# Side-chain swaps in a minibinder against a Paenibacillus DUF4825 protein

A tryptophan on a β-strand is the landmark of this site on the target, a DUF4825 domain-containing protein from Paenibacillus. The binder is a 79-residue miniprotein. All structures and effects on binding described here are a model's predictions, plausible perhaps, but never measured.

Target sequence: MLLLIIVAGCSSPSKEIDPIQRLKKYDTAQEAILQYVKSYHMTGPVAQISTGNEDRQLVFTESSKRTYSIGELLEVEGQYAVAKLSADVRLSELAWAKWSFPTLDEQEYTITISDEEEPDSAQYMKEFGLYVHVSDIPNDNNILTTSPNIINFYNSIEVEE

Starting binder: NTVYVSLLPTEPAIIKLAFKDGTFVVVENRDGRVRIDVGDRAAVEAAGSPDDVPALQRVTLELDEDNTRVDFDPPPLPR

Computed backbone of the complex, before any changes:
């Protein structure tokens, strides 16, 4: 069976302006997340993930059916913003997917999603029907490694209605 | 099977995908050179790492002044 892979890379133009300063800010985290979801037309579940690492907050979304993306929730001078960190990853017939992404301050994290139970301490997120694991160990090539899951807890965010 | 990955904001990036049909895919972006290795999931999982198993197919994209160059190893069958 032929496997067709489409990779649309982000061009890496030099940025003259701090990306954090370009983000729209909102008075609350919930408002920032809702506007992020609205601006990207995301139609599926939304989760705010609290990591145990440096108060890092991630926004995990199903942007369309079986298609997932990761954002970062930031607090800047008492206001909140969400930055999209990754493009969409589609889980058509995947058992699991594992990839890394940087935050805007260039801290690298690795996420693994699976609709099969992983042997490690993955967090089941029932709203997505997925086991989710996040680590701060970048791109470990050993697919059987047991790195600590840094997800501390997550909250499902109700979007509209 | 189709995999869509767009807007990789940083380099290098390594993405590992295990398909239910037994396909395993590694996508690596290094300084504008994208390598896609297609292999056998069971073999990769038995080895514990995709680095220890030869890829069944490798696709390389090279982004430069001439847009994109694509190279297949082995070459695809003629249509």
């Amino acid at each position: 069976m032929l496997l067709l892979i489409i990779v649309a890379g982000c061009s890496s133009p030099s940025k003259e302006i701090d990306p954090i300063q370009r983000l729209k800010k909102y008075d609350t985290a919930q408002e920032a997340i809702l506007q992020y979801v609205k601006s990207y037309h995301m139609t599926g579940p939304v989760a705010q993930i609290s990591t145990g690492n440096e108060d890092r907050q991630l926004v995990f979304t199903e942007s369309s059916k079986r298609t997932y993306s990761i954002g970062e929730l930031l607090e800047v001078e008492g206001q909140y913003a969400v930055a999209k960190l990754s493009a969409d990853v589609r889980l058509s017939e995947l058992a699991w997917a594992k990839w890394s992404f940087p935050t805007l301050d260039e801290q690298e994290y690795t996420i693994t999603i699976s609709d099969e139970e992983e042997p490690d301490s993955a967090q089941y997120m029932k709203e997505f029907g997925l086991y989710v694991h996040v680590s701060d160990i970048p791109n470990d090539n050993n697919i059987l490694t047991t790195s600590p899951n840094i997800i501390n807890f997550y909250n499902s965010i109700e979007v509209e209605e | 099977n189709t995999v869509y990955v767009s807007l990789l904001p940083t380099e290098p990036a390594i993405i590992k995908l295990a398909f239910k049909d037994g396909t395993f895919v590694v996508v690596e972006n290094r300084d504008g050179r994208v390598r896609i290795d297609v292999g056998d999931r069971a073999a990769v999982e038995a080895a514990g790492s995709p680095d220890d198993v030869p890829a069944l197919q490798r696709v390389t994209l090279e982004l430069d002044e001439d847009n994109t160059r694509v190279d297949f190893d082995p070459p695809p069958l003629p249509r």

The tryptophan is Trp96. At the start, the binder's second strand pairs with the target strand that carries it, while the binder's first strand pairs with the target's N-terminal segment. A binder helix and the following loop meet the target loop around Asn141 and Ile143. Each mutant is built on the best design so far, called the baseline. All swaps are in the binder.

## 1. S6R and K16L

Ser6, in the first strand, only grazes the target. Lys16, in the second, pairs its backbone with target Lys98 and hydrogen-bonds to Asp140 and Asn141. The mutant ranks higher and becomes the baseline.

Arg6 rests on target Ala87, despite the like charge of Lys84 nearby. Leu16 keeps the backbone pairing and packs against Trp96, Lys98 and Asn141. A nonpolar side chain may suit the indole ring and the lysine's hydrocarbon stem, although either swap could supply the gain.

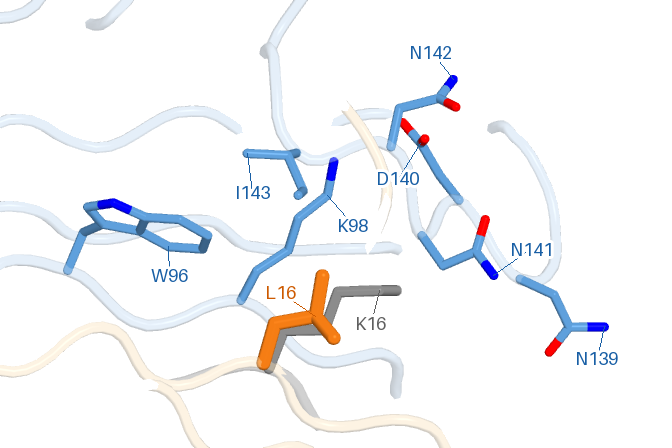
K16L near target Trp96, Lys98 and Asn141, with the old side chain gray, the new one orange and target residues blue. Only one of the repeated predictions is pictured each time, with dashes for its possible hydrogen bonds; a bond that most other predictions lack is treated as absent in the text.

## 2. E11Q and I14T

Glu11, in a loop, brushes target Pro102, and Ile14, in the second strand, lies against Asn141. Predicted affinity increases, and both swaps are carried forward.

Gln11 hydrogen-bonds to the backbone of target Leu85 and packs against Pro102, while Thr14 makes only light contact. The binder shifts, bringing its Tyr4 onto target Thr67 and its Ser49 into a hydrogen bond with the Asn141 backbone. Glutamine can donate a hydrogen bond where glutamate cannot, which may contribute.

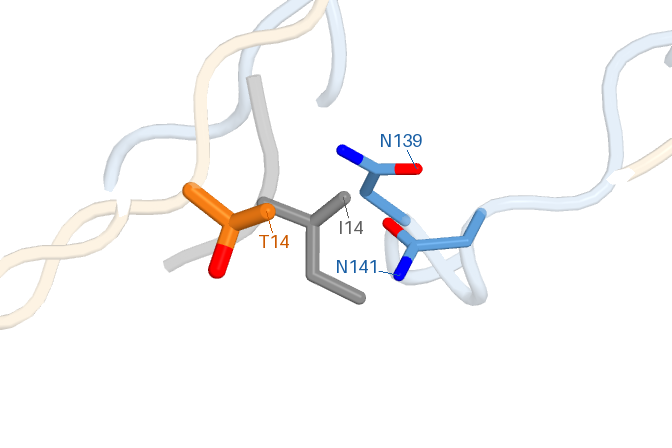
I14T beside target Asn139 and Asn141.

## 3. R6K and L17I

Arg6 now lies against target Asp88 and pairs with its backbone. Leu17, in the second strand, contacts Leu94 and Ala97. The mutant scores far below the baseline.

Lys6 retains only the backbone bond, and Ile17 trades target Leu94 for Leu91. As the binder moves, its Phe19 also leaves Leu94 and its Tyr4 leaves Thr67. Both swaps preserve chemical class, so side-chain shape probably matters at one or both positions.

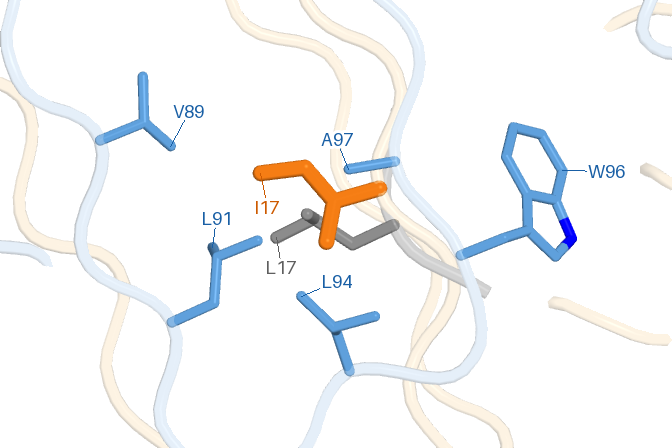
L17I among target Leu91, Leu94 and Ala97.

## 4. Q11N and S49P

Gln11 touches target Pro102 and bonds to the Leu85 backbone, while Ser49, in the loop after the helix, bonds to the Asn141 backbone. By the model, this mutant is much less likely to bind.

The shorter Asn11 keeps its hydrogen bond but loses Pro102, and Pro49 only skims target Asn142. Binder Gly48 loses its backbone bond to Ile143, and the binder's N-terminus pairs with the target's. Proline may constrain the loop into a poorly fitting shape.

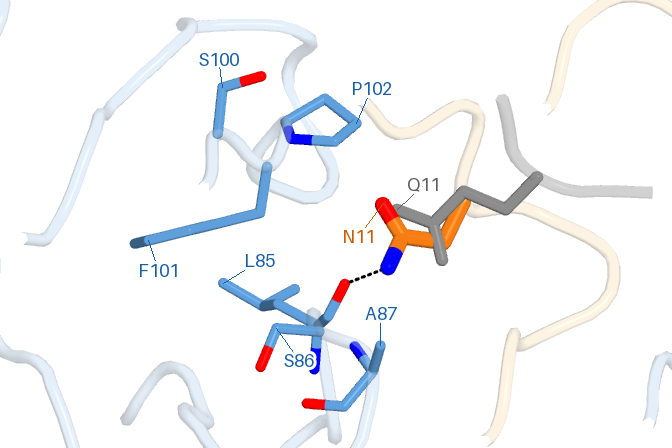
Q11N near target Leu85 and Pro102.

## 5. N1G and L8P

The terminal Asn1 has faint contact with target Glu93, and Leu8, just past the first strand, rests on Leu85 and Ser86. The pair is computed to be unfavorable.

Gly1 gains a backbone hydrogen bond with Glu93, but Pro8 has no lasting contact. In the shifted complex, binder Tyr4 and Arg6 lose their packing on Thr67 and Asp88. Proline may loosen the first strand's hold.

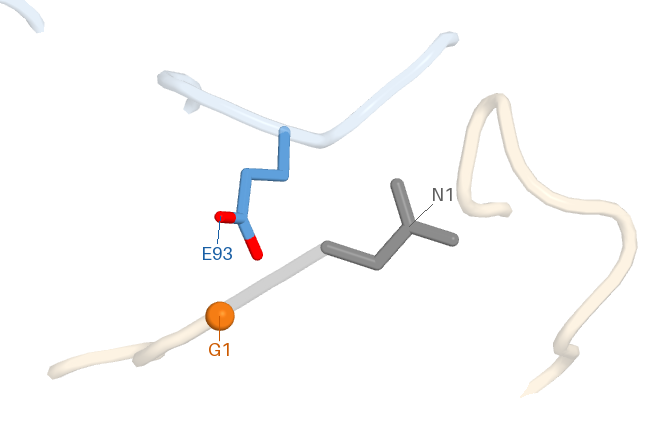
N1G beside target Glu93.

## 6. Y4A and F19Y

Tyr4, in the first strand, lies against target Thr67 and Arg90 and pairs with the Arg90 backbone. Phe19, in the second, touches Glu93 and Leu94. The mutant ranks about level with the baseline, which is retained.

The binder shifts, with Ala4 touching only Arg90 and Tyr19 only Glu93. Unless the swaps offset each other, the ring at position 4 seems less important than its contacts suggest.

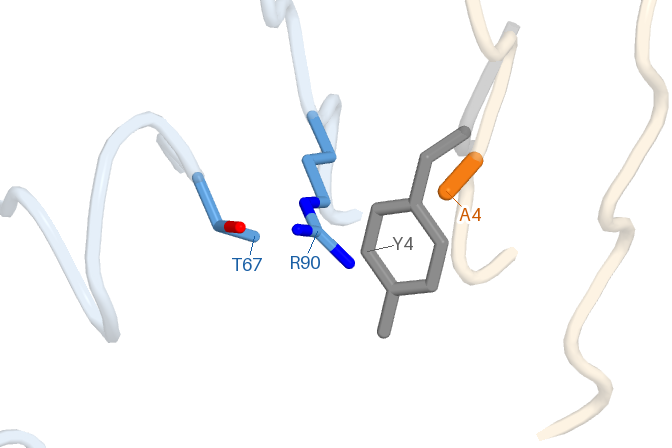
Y4A near target Thr67 and Arg90.

## 7. A18Q and S49N

Ala18, in the second strand, sits against target Trp96 and pairs with the backbone of Ala95 and Trp96. Ser49 bonds to the Asn141 backbone. Predicted affinity decreases sharply.

Gln18 adds a hydrogen bond to Trp96, but binder Glu45 loses its own and leaves Ile143. The bond from binder Gly48 to Ile143 also breaks, and Asn49 merely brushes Asn142. Glutamine may crowd the helix away from the tryptophan, though the loop swap could also be responsible.

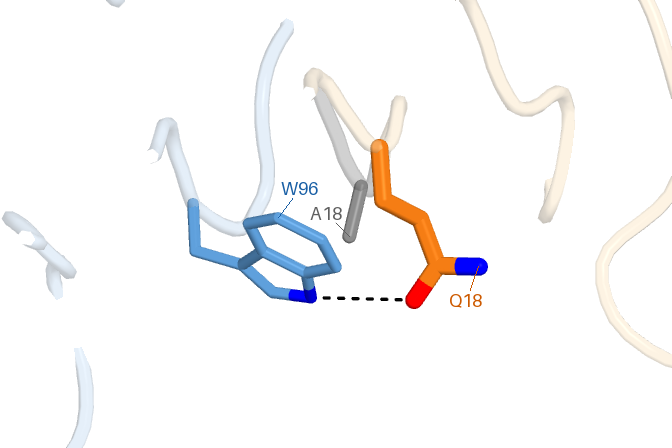
A18Q beside target Trp96.

## 8. I15L and L16K

These neighbors share the second strand, where Ile15 contacts target Val89 and Trp99, and Leu16 contacts Trp96, Lys98 and Asn141. The mutant ranks far lower.

Leu15 loses Val89. The restored Lys16 hydrogen-bonds to Asn141 but no longer packs against Trp96 or Lys98, and the first strand sheds contacts as the binder shifts. Nonpolar packing on both faces of the second strand appears to be worth more than the recovered polar bond.

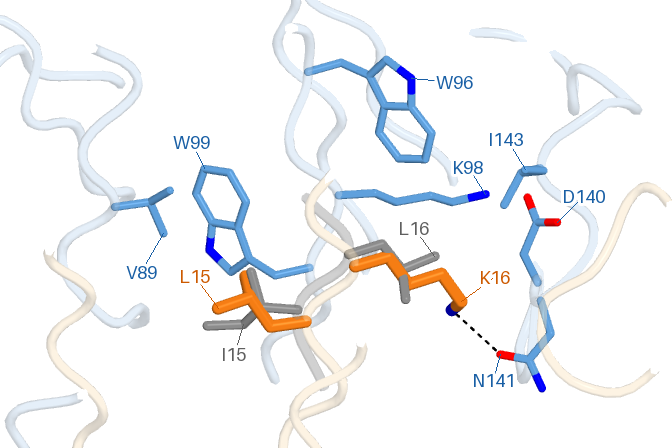
L16K and I15L near target Val89, Trp96, Lys98 and Trp99.

## 9. Q11E and R41L

Gln11 engages target Leu85 and Pro102, whereas Arg41, in the helix, has only glancing contact with Ala95, Trp96 and Glu116. The combination is computed to be strongly unfavorable.

Neither new residue holds a steady contact, and the first strand drifts toward the target's N-terminal segment. The result fits a need for a hydrogen-bond donor at position 11, although losing a positive charge near target Glu116 may also count.

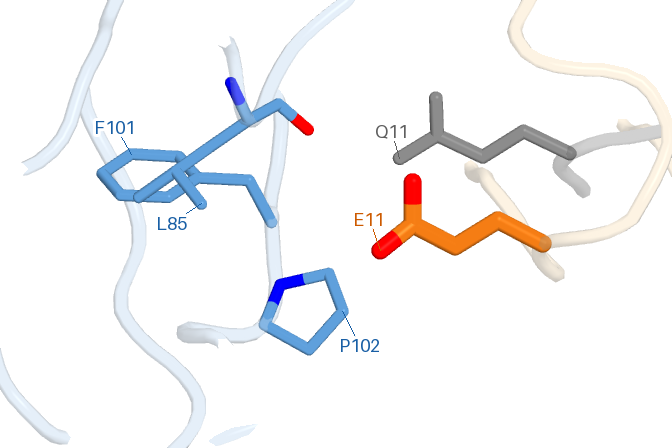
Q11E near target Leu85, Phe101 and Pro102.

## 10. L8F and E45S

Leu8 rests on target Leu85 and Ser86. Glu45, in the helix, hydrogen-bonds to Trp96 and touches Ile143. Predicted affinity is essentially unchanged, and the baseline stays.

Phe8 keeps Ser86, while Ser45 scarcely reaches Ile143. Binder Phe24 and Val44 now pack against that isoleucine, perhaps compensating. The hydrogen bonds from binder Glu45 and Ser49 both disappear, so neither seems essential.

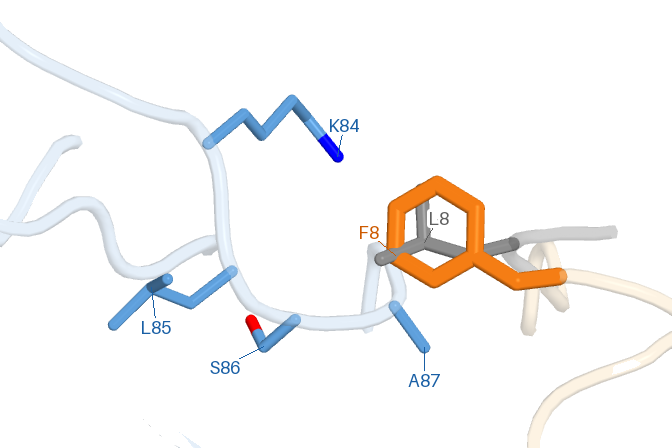
L8F beside target Leu85 and Ser86.

## 11. N1W and S49M

Asn1 grazes target Glu93, and Ser49 bonds to the Asn141 backbone. This mutant scores below the baseline.

Trp1 finds no stable partner. Met49 lies against target Asn141 and Asn142, but binder Pro50 and Asp51 lose their contacts with Asn141. A large nonpolar side chain may fit this polar stretch poorly, and an unpartnered tryptophan probably offers nothing in return.

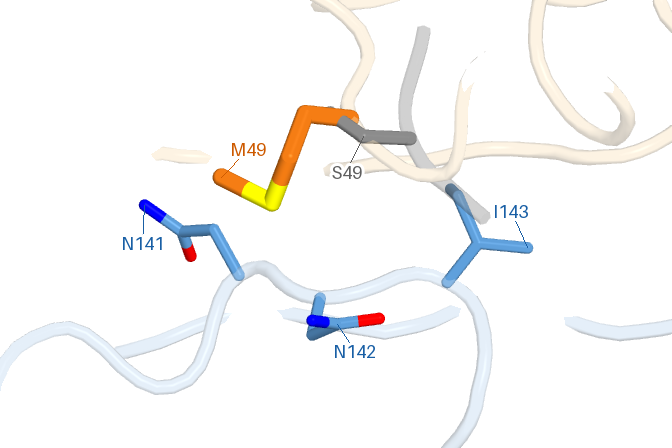
S49M near target Asn141, Asn142 and Ile143.

## 12. R6Y and F24L

Arg6 packs and pairs with target Asp88, and Phe24, in the third strand, touches Trp96. The model rates the mutant much less likely to bind.

Leu24 still reaches Trp96, but Tyr6 abandons Asp88 for target Val7. Binder Tyr4 loses both Thr67 and Arg90. The first strand's displacement suggests that arginine helps position it beside the aspartate, though the smaller side chain at 24 may share the blame.

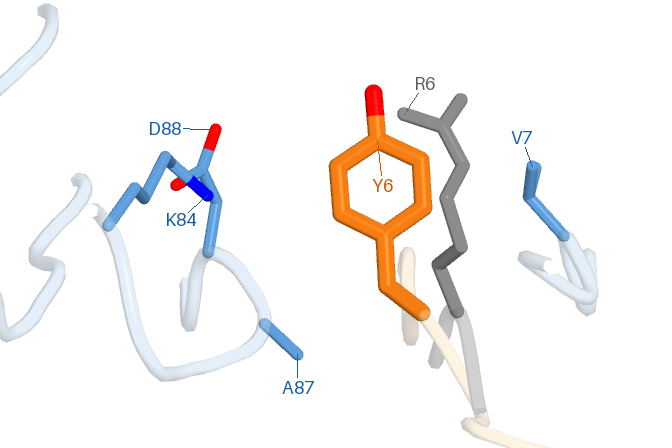
R6Y near target Val7, Ala87 and Asp88, with the old binder laid onto the new pose.

## 13. L8M and P50L

Leu8 contacts target Leu85 and Ser86, and Pro50, in the loop after the helix, contacts Asn141. The mutant ranks lower.

Leu50 gains a backbone bond to Asn141 and reaches Ile143, but Met8 makes no persistent contact. Binder Tyr4 moves from Thr67 and Arg90 to target Ile5 and Val7. The first strand's relocation may outweigh the gains in the loop.

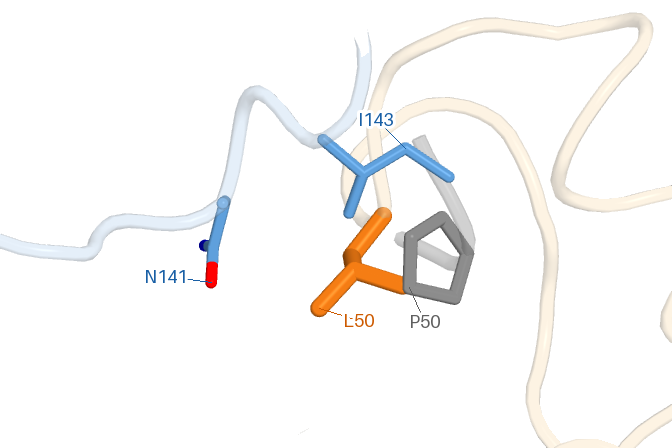
P50L beside target Asn141 and Ile143.

## 14. F19I and D71E

Phe19 lies against target Glu93 and Leu94, while Asp71, in the sixth strand, has no steady target contact. The model finds this mutant more likely to bind, and it becomes the baseline.

Ile19 touches only Leu94, Glu71 stays off the interface, and binder Glu45 loses its bond to Trp96. The contacts do not explain the gain. Isoleucine's preference for β-strands could help, but an indirect effect of Glu71 is also possible.

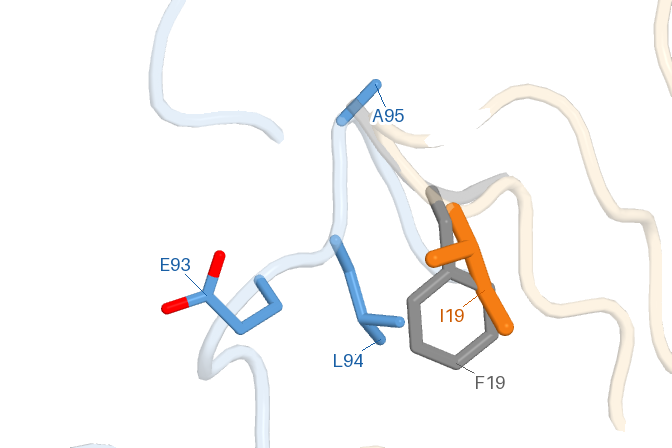
F19I near target Glu93, Leu94 and Ala95.

## 15. N1S and T2R

At the binder's N-terminus, Asn1 now brushes target Arg90 and Thr2 touches Glu93. The mutant scores about the same as the baseline and is not carried forward.

Ser1 and Arg2 keep those same contacts. No salt bridge appears between Arg2 and Glu93, perhaps because the chain end is too mobile.

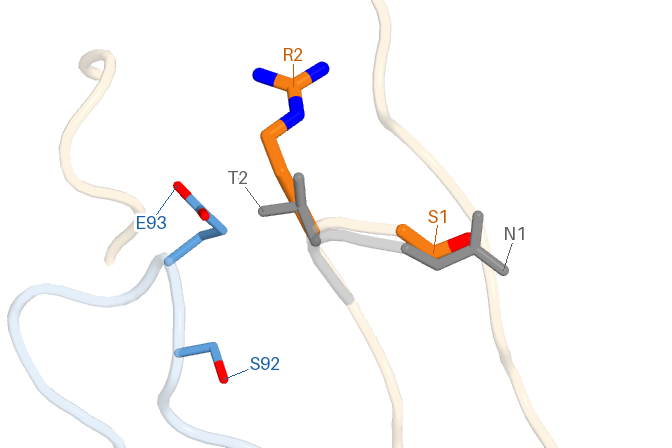
T2R and N1S near target Ser92 and Glu93.

## 16. T60R and E62R

Thr60 and Glu62 lie in the fifth strand, without steady contact with the target. Predicted affinity decreases greatly.

Neither arginine engages the target, yet the binder shifts and its Asn1 settles on Glu93. The contacts offer no explanation. Two closely spaced positive charges might disturb the binder's own sheet.

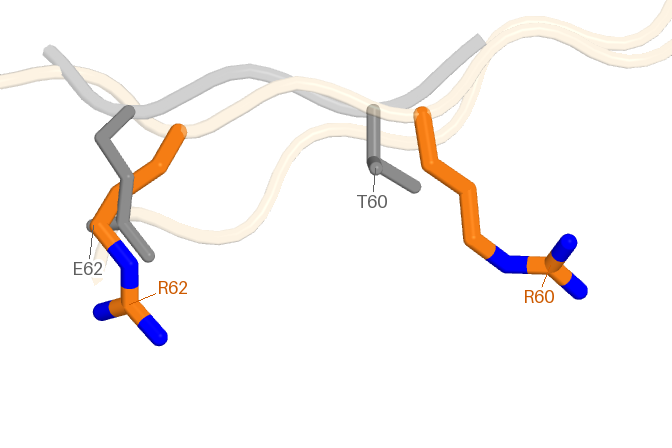
T60R and E62R, with no target residue close enough to be drawn.

## 17. V5N and R41E

Val5, in the first strand, lightly touches target Ala87 and Asp88, and Arg41 lightly touches Ala95 and Trp96. The mutant ranks far below the baseline.

The model cannot place this binder with confidence, so no new contacts can be assigned. Asparagine may weaken the strand, and the charge reversal may disrupt the helix's surroundings.

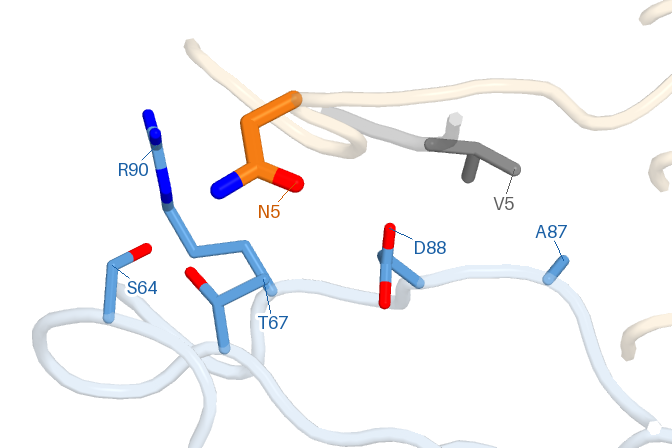
V5N near target Ala87 and Asp88, with the variant laid onto the earlier design's pose.

## 18. L16F and I19F

Leu16 packs against target Trp96, Lys98 and Asn141, and Ile19 against Leu94. These swaps are computed to be unfavorable.

Phe16 additionally reaches Ile143, Phe19 regains Glu93, and binder Glu45 recovers its bond to Trp96. The added contacts leave the decline unexplained. Aliphatic side chains may fit this strand better, or the loss may simply reflect undoing F19I.

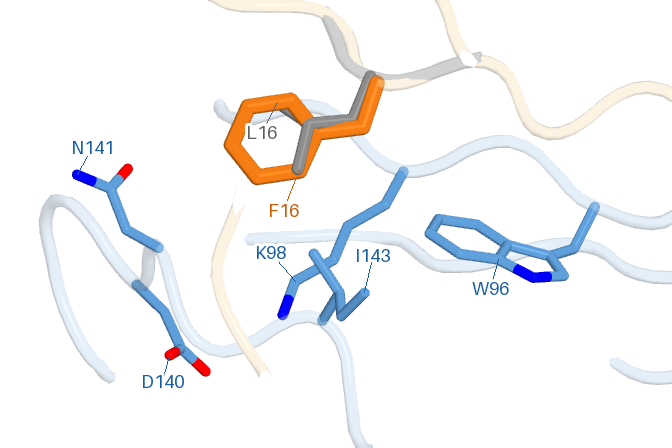
L16F among target Trp96, Lys98, Asn141 and Ile143.

## The final design and what the predictions favor

The best design is mutant 14, carrying S6R, E11Q, I14T, K16L, F19I and D71E. It ranks far higher than the starting binder, and its interface is predicted with confidence.

Final binder: NTVYVRLLPTQPATILLAIKDGTFVVVENRDGRVRIDVGDRAAVEAAGSPDDVPALQRVTLELDEDNTRVEFDPPPLPR

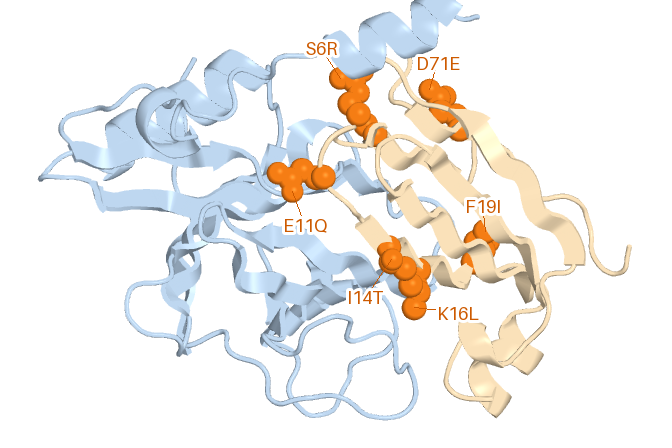
The final complex, with the target pale blue, the binder pale orange and side chains that differ from the start as orange spheres.

Because swaps come in pairs, individual preferences remain inferences. The predictions favor a binder whose second strand pairs with the target from Glu93 to Lys98 using compact nonpolar residues. Binder Ile15 meets Val89 and Trp99, Leu17 and Ile19 meet Leu94, and Leu16 and Ala18 flank Trp96, aided by Phe24. Binder Lys20 adds a salt bridge to Asp115.

The first strand is best kept paired with target Asp88 and Arg90, with arginine at binder position 6 and leucine or phenylalanine at 8. Glutamine at 11 offers both a hydrogen-bond donor and the length to reach Pro102. The binder's loop should keep Gly48 bonded to target Ile143, with serine preferred at 49. Positions 2, 4 and 45 appear more tolerant.

The predictions argue against proline at 8 or 49, lysine or phenylalanine at 16, extra bulk at 18, replacing Arg41, and paired arginines at 60 and 62. Added contacts are a poor guide on their own, especially when they come with the first strand sliding toward the target's N-terminal segment.